Minibinder design against a Bacillus cereus group OB-fold protein

The starting design is a 64-residue, three-helix minibinder that has no reliably predicted position on its target, an OB-fold nucleic acid binding domain-containing protein from the Bacillus cereus group.

Target sequence: MAERTHACGKVTVEAVGQTVQLKGWVQKRRDLGGLIFIDLRDRTGIVQVVFNPETSKEALEVAETIRSEYVLHVEGTVVERGEGAINDNMATGLIEVQATKVNVLNAAKTTPIIISDDTDASED

Starting design: RDEFERFEDIFLTMMEIFAEDGGPWEEFERFARDLFEQRGIPEEEFDELVDRYEPEYRALLENR

The two are predicted to dock like this:
Amino acid sequence: MAERTHACGKVTVEAVGQTVQLKGWVQKRRDLGGLIFIDLRDRTGIVQVVFNPETSKEALEVAETIRSEYVLHVEGTVVERGEGAINDNMATGLIEVQATKVNVLNAAKTTPIIISDDTDASED
Amino acid sequence: RDEFERFEDIFLTMMEIFAEDGGPWEEFERFARDLFEQRGIPEEEFDELVDRYEPEYRALLENR
């Protein structure tokens, strides 16, 4: 299992400028004009993760496949939200995470190393 | 097609994350049940996951 550096609800303004690694599940996914915003949740709370092609096109491409309930490992840089984007309804509402990498953890049971002679080419 | 298998994968991944924090089984069950209910998974299918994996969760905590 990939390691994490912070719990989602514990990322604060003190982390601005730092690279963090988070694990949690998708509470909400929003697709806005080429950007993807994810409310990533764990037992401590929620933090907004932003996928921007200028930050990482590869991470954005993975985020395009993400559904609600998926479990993710995210690496990214903590930044302050712009004044108009501050969310007073979240404890982490002053900051967000600009994603540089993302992995979908709930798909880990599929392994390309294990090759069956008869059925692995079939996806249901 | 097989939404139960996909949700089983999610259940197991959440379980590992909760175990890293040392959270009690009851807290994990509550969070996972809420998530699965929101997605419309039949309660009996969720209960099957609970029955199957509660012993494994307790074993994960014992390996800390």

All structures and substitution effects described here are computed, not measured. Each variant is made from, and compared with, the best design so far, called the template.

Swap in D9E and the binder is predicted to bind much like the starting design. The acidic side chain in helix 1 grows by one methylene, but neither version settles into a defined pose. Asp9 stays.

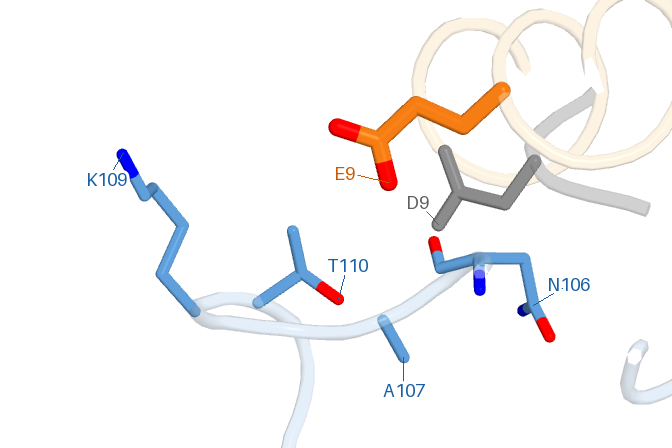
D9E, with the old side chain in gray, the new one in orange, and target Asn106, Ala107, Lys109 and Thr110 in blue. These views use one predicted model apiece and draw its polar contacts as dashes; the discussion ignores those that don't recur across predictions.

L35H probably brings a gain in modelled affinity. The binder now adopts a defined pose, with His35 in helix 2 resting against target Trp25 and Glu69. A polar ring plausibly suits this mixed aromatic and acidic patch better than leucine does. This variant becomes the template.

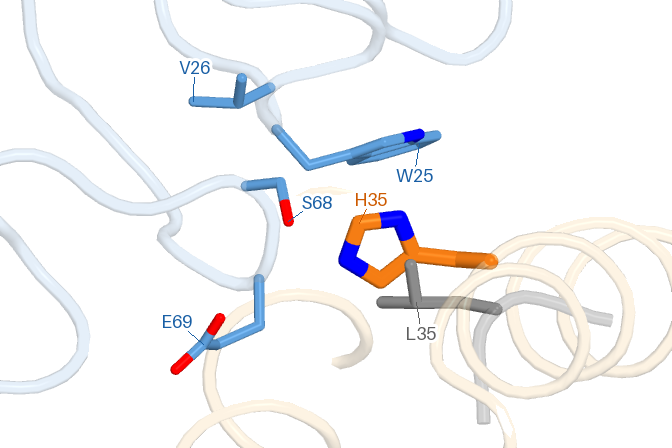
L35H beside target Trp25, Val26, Ser68 and Glu69.

D9A is predicted to be binding-neutral. Asp9 only grazes target Asn106, and alanine is similarly peripheral to target Asn106 and Lys109. A salt bridge appears between binder Glu16 and target Lys109 without evident benefit, and the template is unchanged.

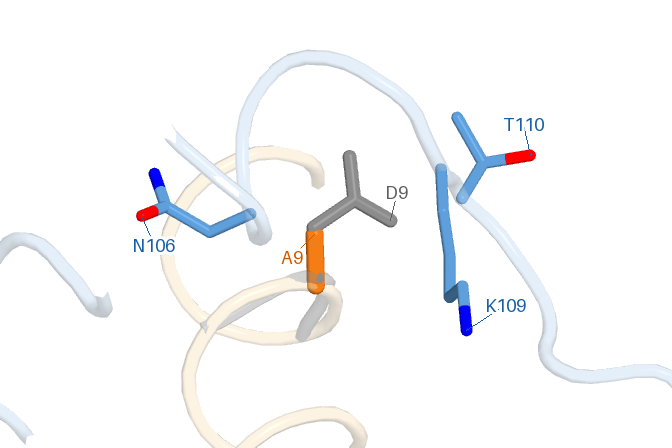
D9A near target Asn106, Lys109 and Thr110, with the old binder overlaid on the new pose.

The modelled complex bearing R39N is likely far tighter than with the template. Arg39 in helix 2 lies against target Ser68 and Glu69, forming a salt bridge with the latter. Asparagine gives up that bridge but hydrogen-bonds to the backbone of both loop residues and to the Ser68 side chain. Binder Gln38 also gains a hydrogen bond to the backbone of target Gln27. The short amide appears to fit the loop well enough to outweigh the contacts lost from binder Thr13 to target Asn106 and from binder Asp34 to target Arg41. R39N is carried forward.

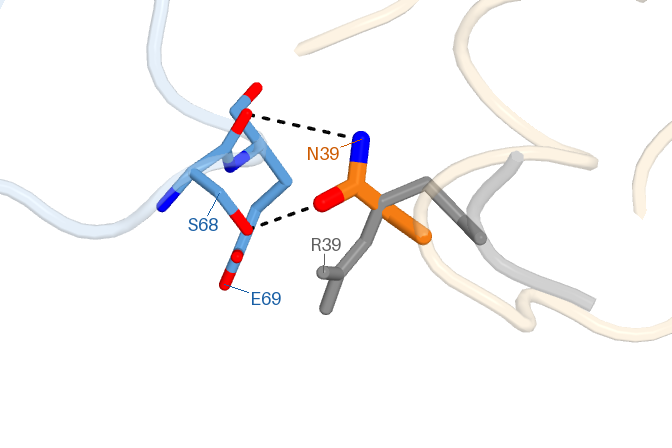
R39N beside target Ser68 and Glu69.

With E5Y/D21A swapped in, the binder is predicted to end up far weaker. In helix 1, position 5 makes no lasting target contact as either residue, whereas Asp21 has a salt bridge to target Arg4 that alanine cannot make. The pose shifts, and binder Glu16 leaves target Met1. The lost bridge is the likelier cause, although the substitutions are not tested separately. Neither is kept.

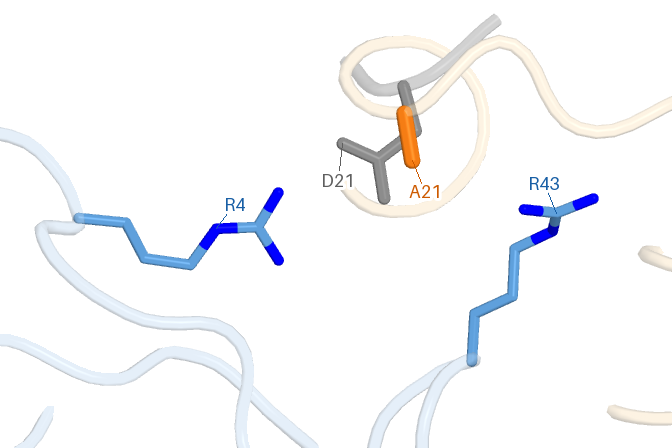
D21A beside target Arg4 and Arg43.

For T13A/F31Q, the prediction is a probable gain in affinity. Ala13 in helix 1 keeps threonine's packing against target Val71 and Leu105. In helix 2, Gln31 only skims target Trp25 and Arg43, where phenylalanine was well seated. Binder Ile17 gains contact with target Gly24, while binder Asp21 approaches the like-charged target Asp42. The smaller residue at 13 may let helix 1 settle better, but neither substitution can take sole credit. Both enter the template.

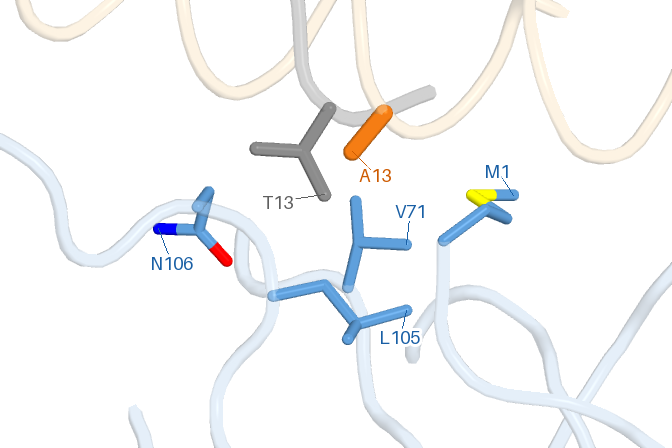
T13A among target Met1, Val71, Leu105 and Asn106.

N39D is a large loss for predicted binding. Aspartate retains the hydrogen bond to the target Ser68 side chain, but loses both backbone bonds and puts negative charge beside target Glu69. Since the two residues are nearly the same shape, the loop seems to need asparagine's neutral, hydrogen-donating amide. Asn39 stays.

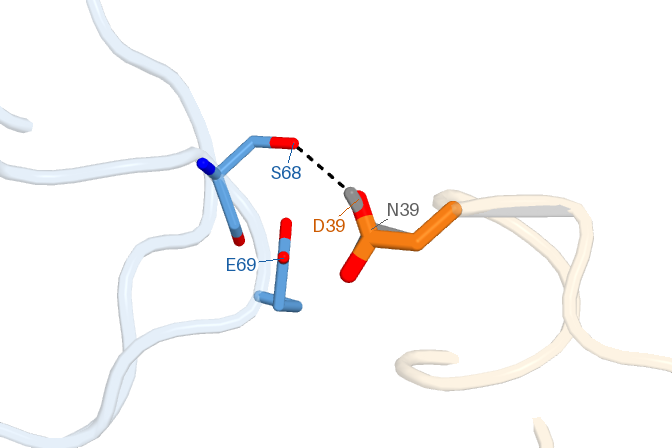
N39D beside target Ser68 and Glu69, with the old binder overlaid on the new pose.

The computed complex with D9Q/E27W is likely looser than the template's. Gln9 touches target Asn106 as aspartate does. Trp27 in helix 2 still lies against target Arg43 but lacks glutamate's salt bridge to it, which may explain the decline despite new packing of binder Gln31 on target Trp25. The pair is dropped.

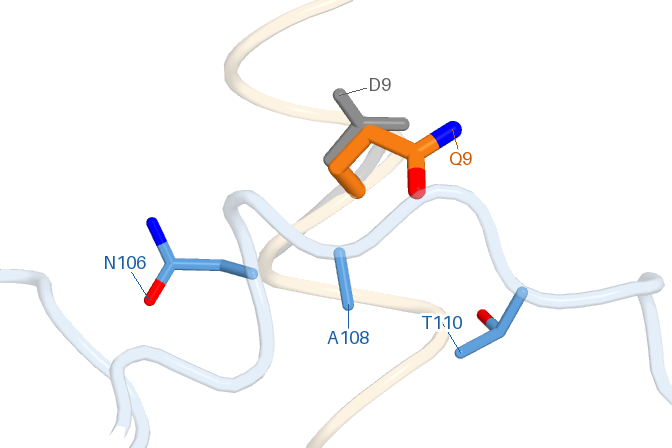
D9Q near target Asn106, Ala108 and Thr110, with the old binder overlaid on the new pose.

Swap in E5D/I41L and the result is a weaker binder in the prediction. Neither position 5 nor loop position 41 holds a contact with the target before or after, so the contacts do not explain this outcome. The template stands.

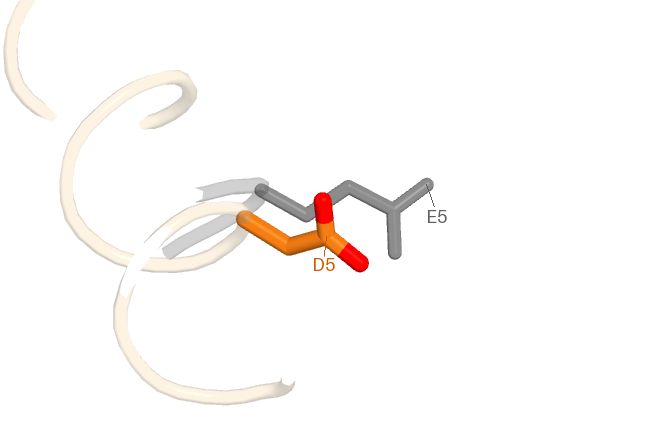
E5D, with the old binder overlaid on the new pose and no target residue near enough to draw.

E16N/G23A reads as a probable gain in computed affinity. Position 16 in helix 1 trades target Met1 for Ile113, and Ala23 in the binder's loop rests on target Arg43, which glycine hardly reaches. Binder Ala13 adds contact with target Asn106. Binder Asp21 is no longer close to target Asp42 and packs against target Arg43, while binder Glu27 loses its packing there. Either substitution could be responsible, and both are carried forward.

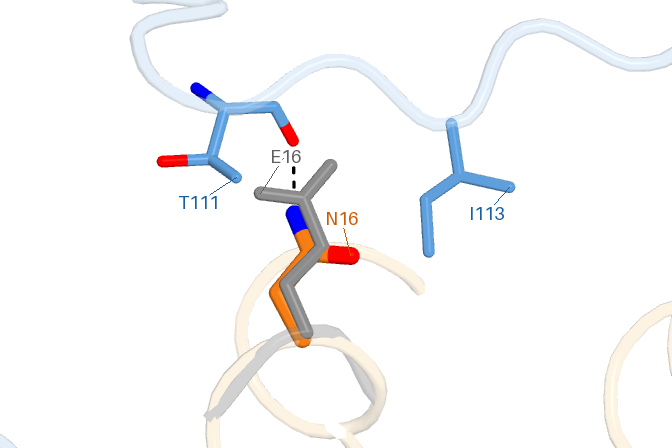
E16N near target Thr111 and Ile113, with the old binder overlaid on the new pose.

M14Y is a large loss for modelled binding. Both side chains reach from helix 1 to target Trp25, but binder Gln38 loses a hydrogen bond to target Gln27, even as binder Asp21 gains a salt bridge to target Arg43. The rigid, bulkier ring may fit poorly where methionine can flex. Met14 is retained.

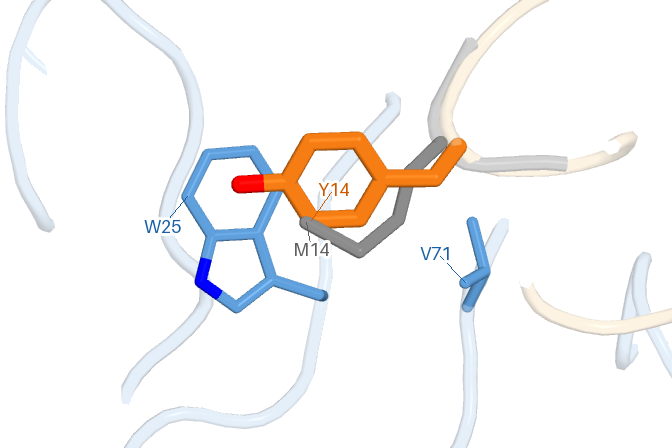
M14Y beside target Trp25 and Val71.

The complex bearing F18E is expected to be looser than with the template. Glutamate keeps this helix 1 position against target Trp25 and Arg43 and even adds a salt bridge to the arginine. However, binder Asp21 loses its packing there, and binder Glu20 nears the like-charged target Glu3. Replacing a nonpolar surface with a charge beside the tryptophan probably costs more than the bridge returns. Phe18 stays.

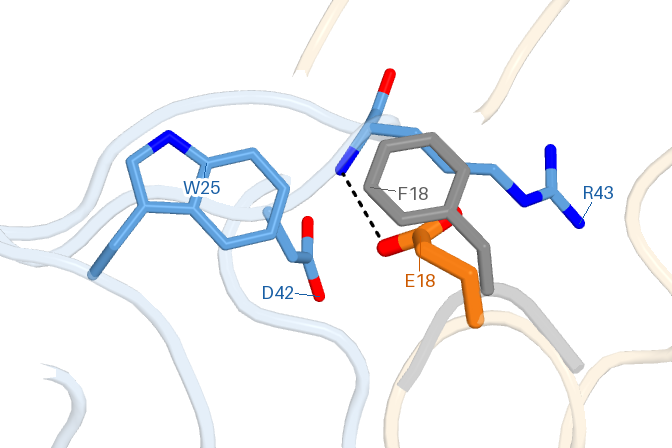
F18E beside target Trp25, Asp42 and Arg43.

Introduce D9A/Q31L and the binder is predicted to end up stronger. Ala9 maintains contact with target Asn106, while Leu31 sits against target Trp25 and Arg43, which glutamine only brushes. D9A alone is neutral on an earlier template, so restored nonpolar packing at 31 is the likelier explanation. Both substitutions join the template.

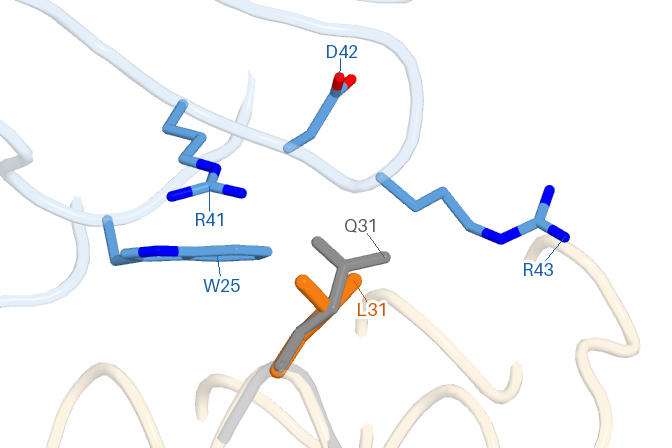
Q31L beside target Trp25, Arg41, Asp42 and Arg43.

E45I probably makes no real difference to predicted affinity. This helix 3 position has no persistent target contact as either glutamate or isoleucine, and the substitution is not kept.

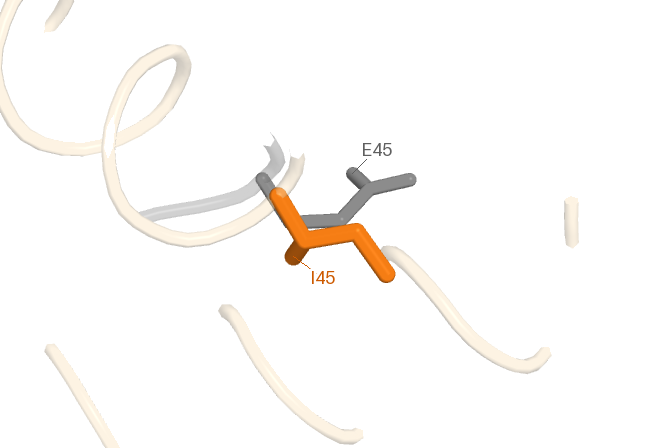
E45I, with no target residue near enough to draw.

F18M/E48R is computed to be binding-neutral. Methionine covers target Trp25 and Arg43 as phenylalanine does, suggesting that nonpolar character matters more here than a ring. Position 48 in helix 3 stays off the interface, and a new backbone hydrogen bond from binder Ile17 to target Arg4 brings no clear advantage. The template is unchanged.

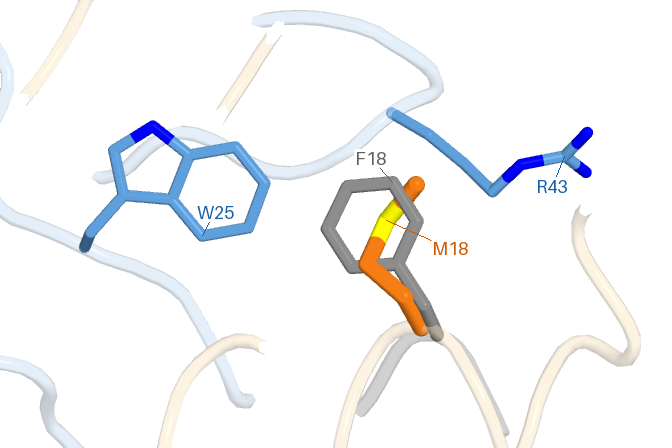
F18M beside target Trp25 and Arg43.

The modelled complex with I10E/I17Q is likely far looser than the template's. Binder Ile10 lies against target Glu69 and Asn106, and binder Ile17 against target Lys23 and Gly24. With both helix 1 residues made polar, the binder can no longer be placed reliably. Lost nonpolar packing and repulsion from target Glu69 are plausible causes, though they cannot be separated. Both isoleucines stay.

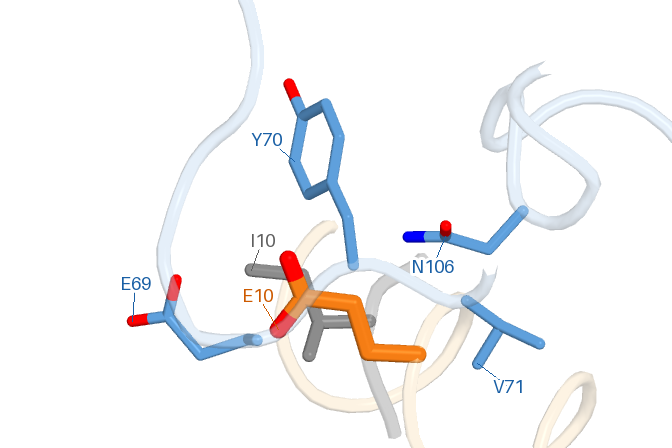
I10E near target Glu69, Tyr70, Val71 and Asn106.

The best design overall carries D9A/T13A/E16N/G23A/F31L/L35H/R39N. It has a confidently modelled interface and is predicted to bind far better than the starting design.

Final design: RDEFERFEAIFLAMMNIFAEDGAPWEEFERLARDHFEQNGIPEEEFDELVDRYEPEYRALLENR

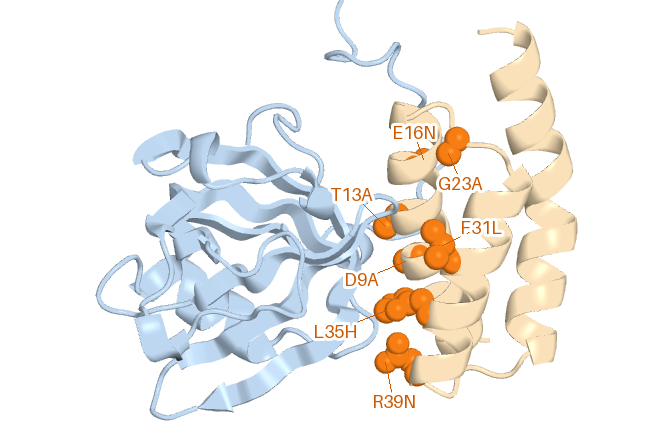
The final complex, with the target in pale blue, the binder in pale orange, and side chains that differ from the start as orange spheres.

The predictions favor a binder that covers the target's strand surface around Trp25 and Val71 with nonpolar side chains: Ile10, Ala13, Met14, Ile17, phenylalanine or methionine at 18, and Leu31. Beside this patch they favor neutral hydrogen-bonding groups, with binder His35 and Asn39 engaging the backbone of the target's Ser68–Glu69 loop and binder Gln38 reaching target Gln27. At the rim, binder Glu20, Asp21 and Glu27 pair with the basic target residues Arg4, Lys23 and Arg43, and binder Arg6 pairs with target Glu69. Helix 3 contributes little beyond Leu60 against target Ile115.

The predictions disfavor an acid at binder position 18 or 39 and tyrosine at 14. On the less direct evidence of paired substitutions, they also argue against removing the acids at 21 and 27 or making positions 10 and 17 both polar.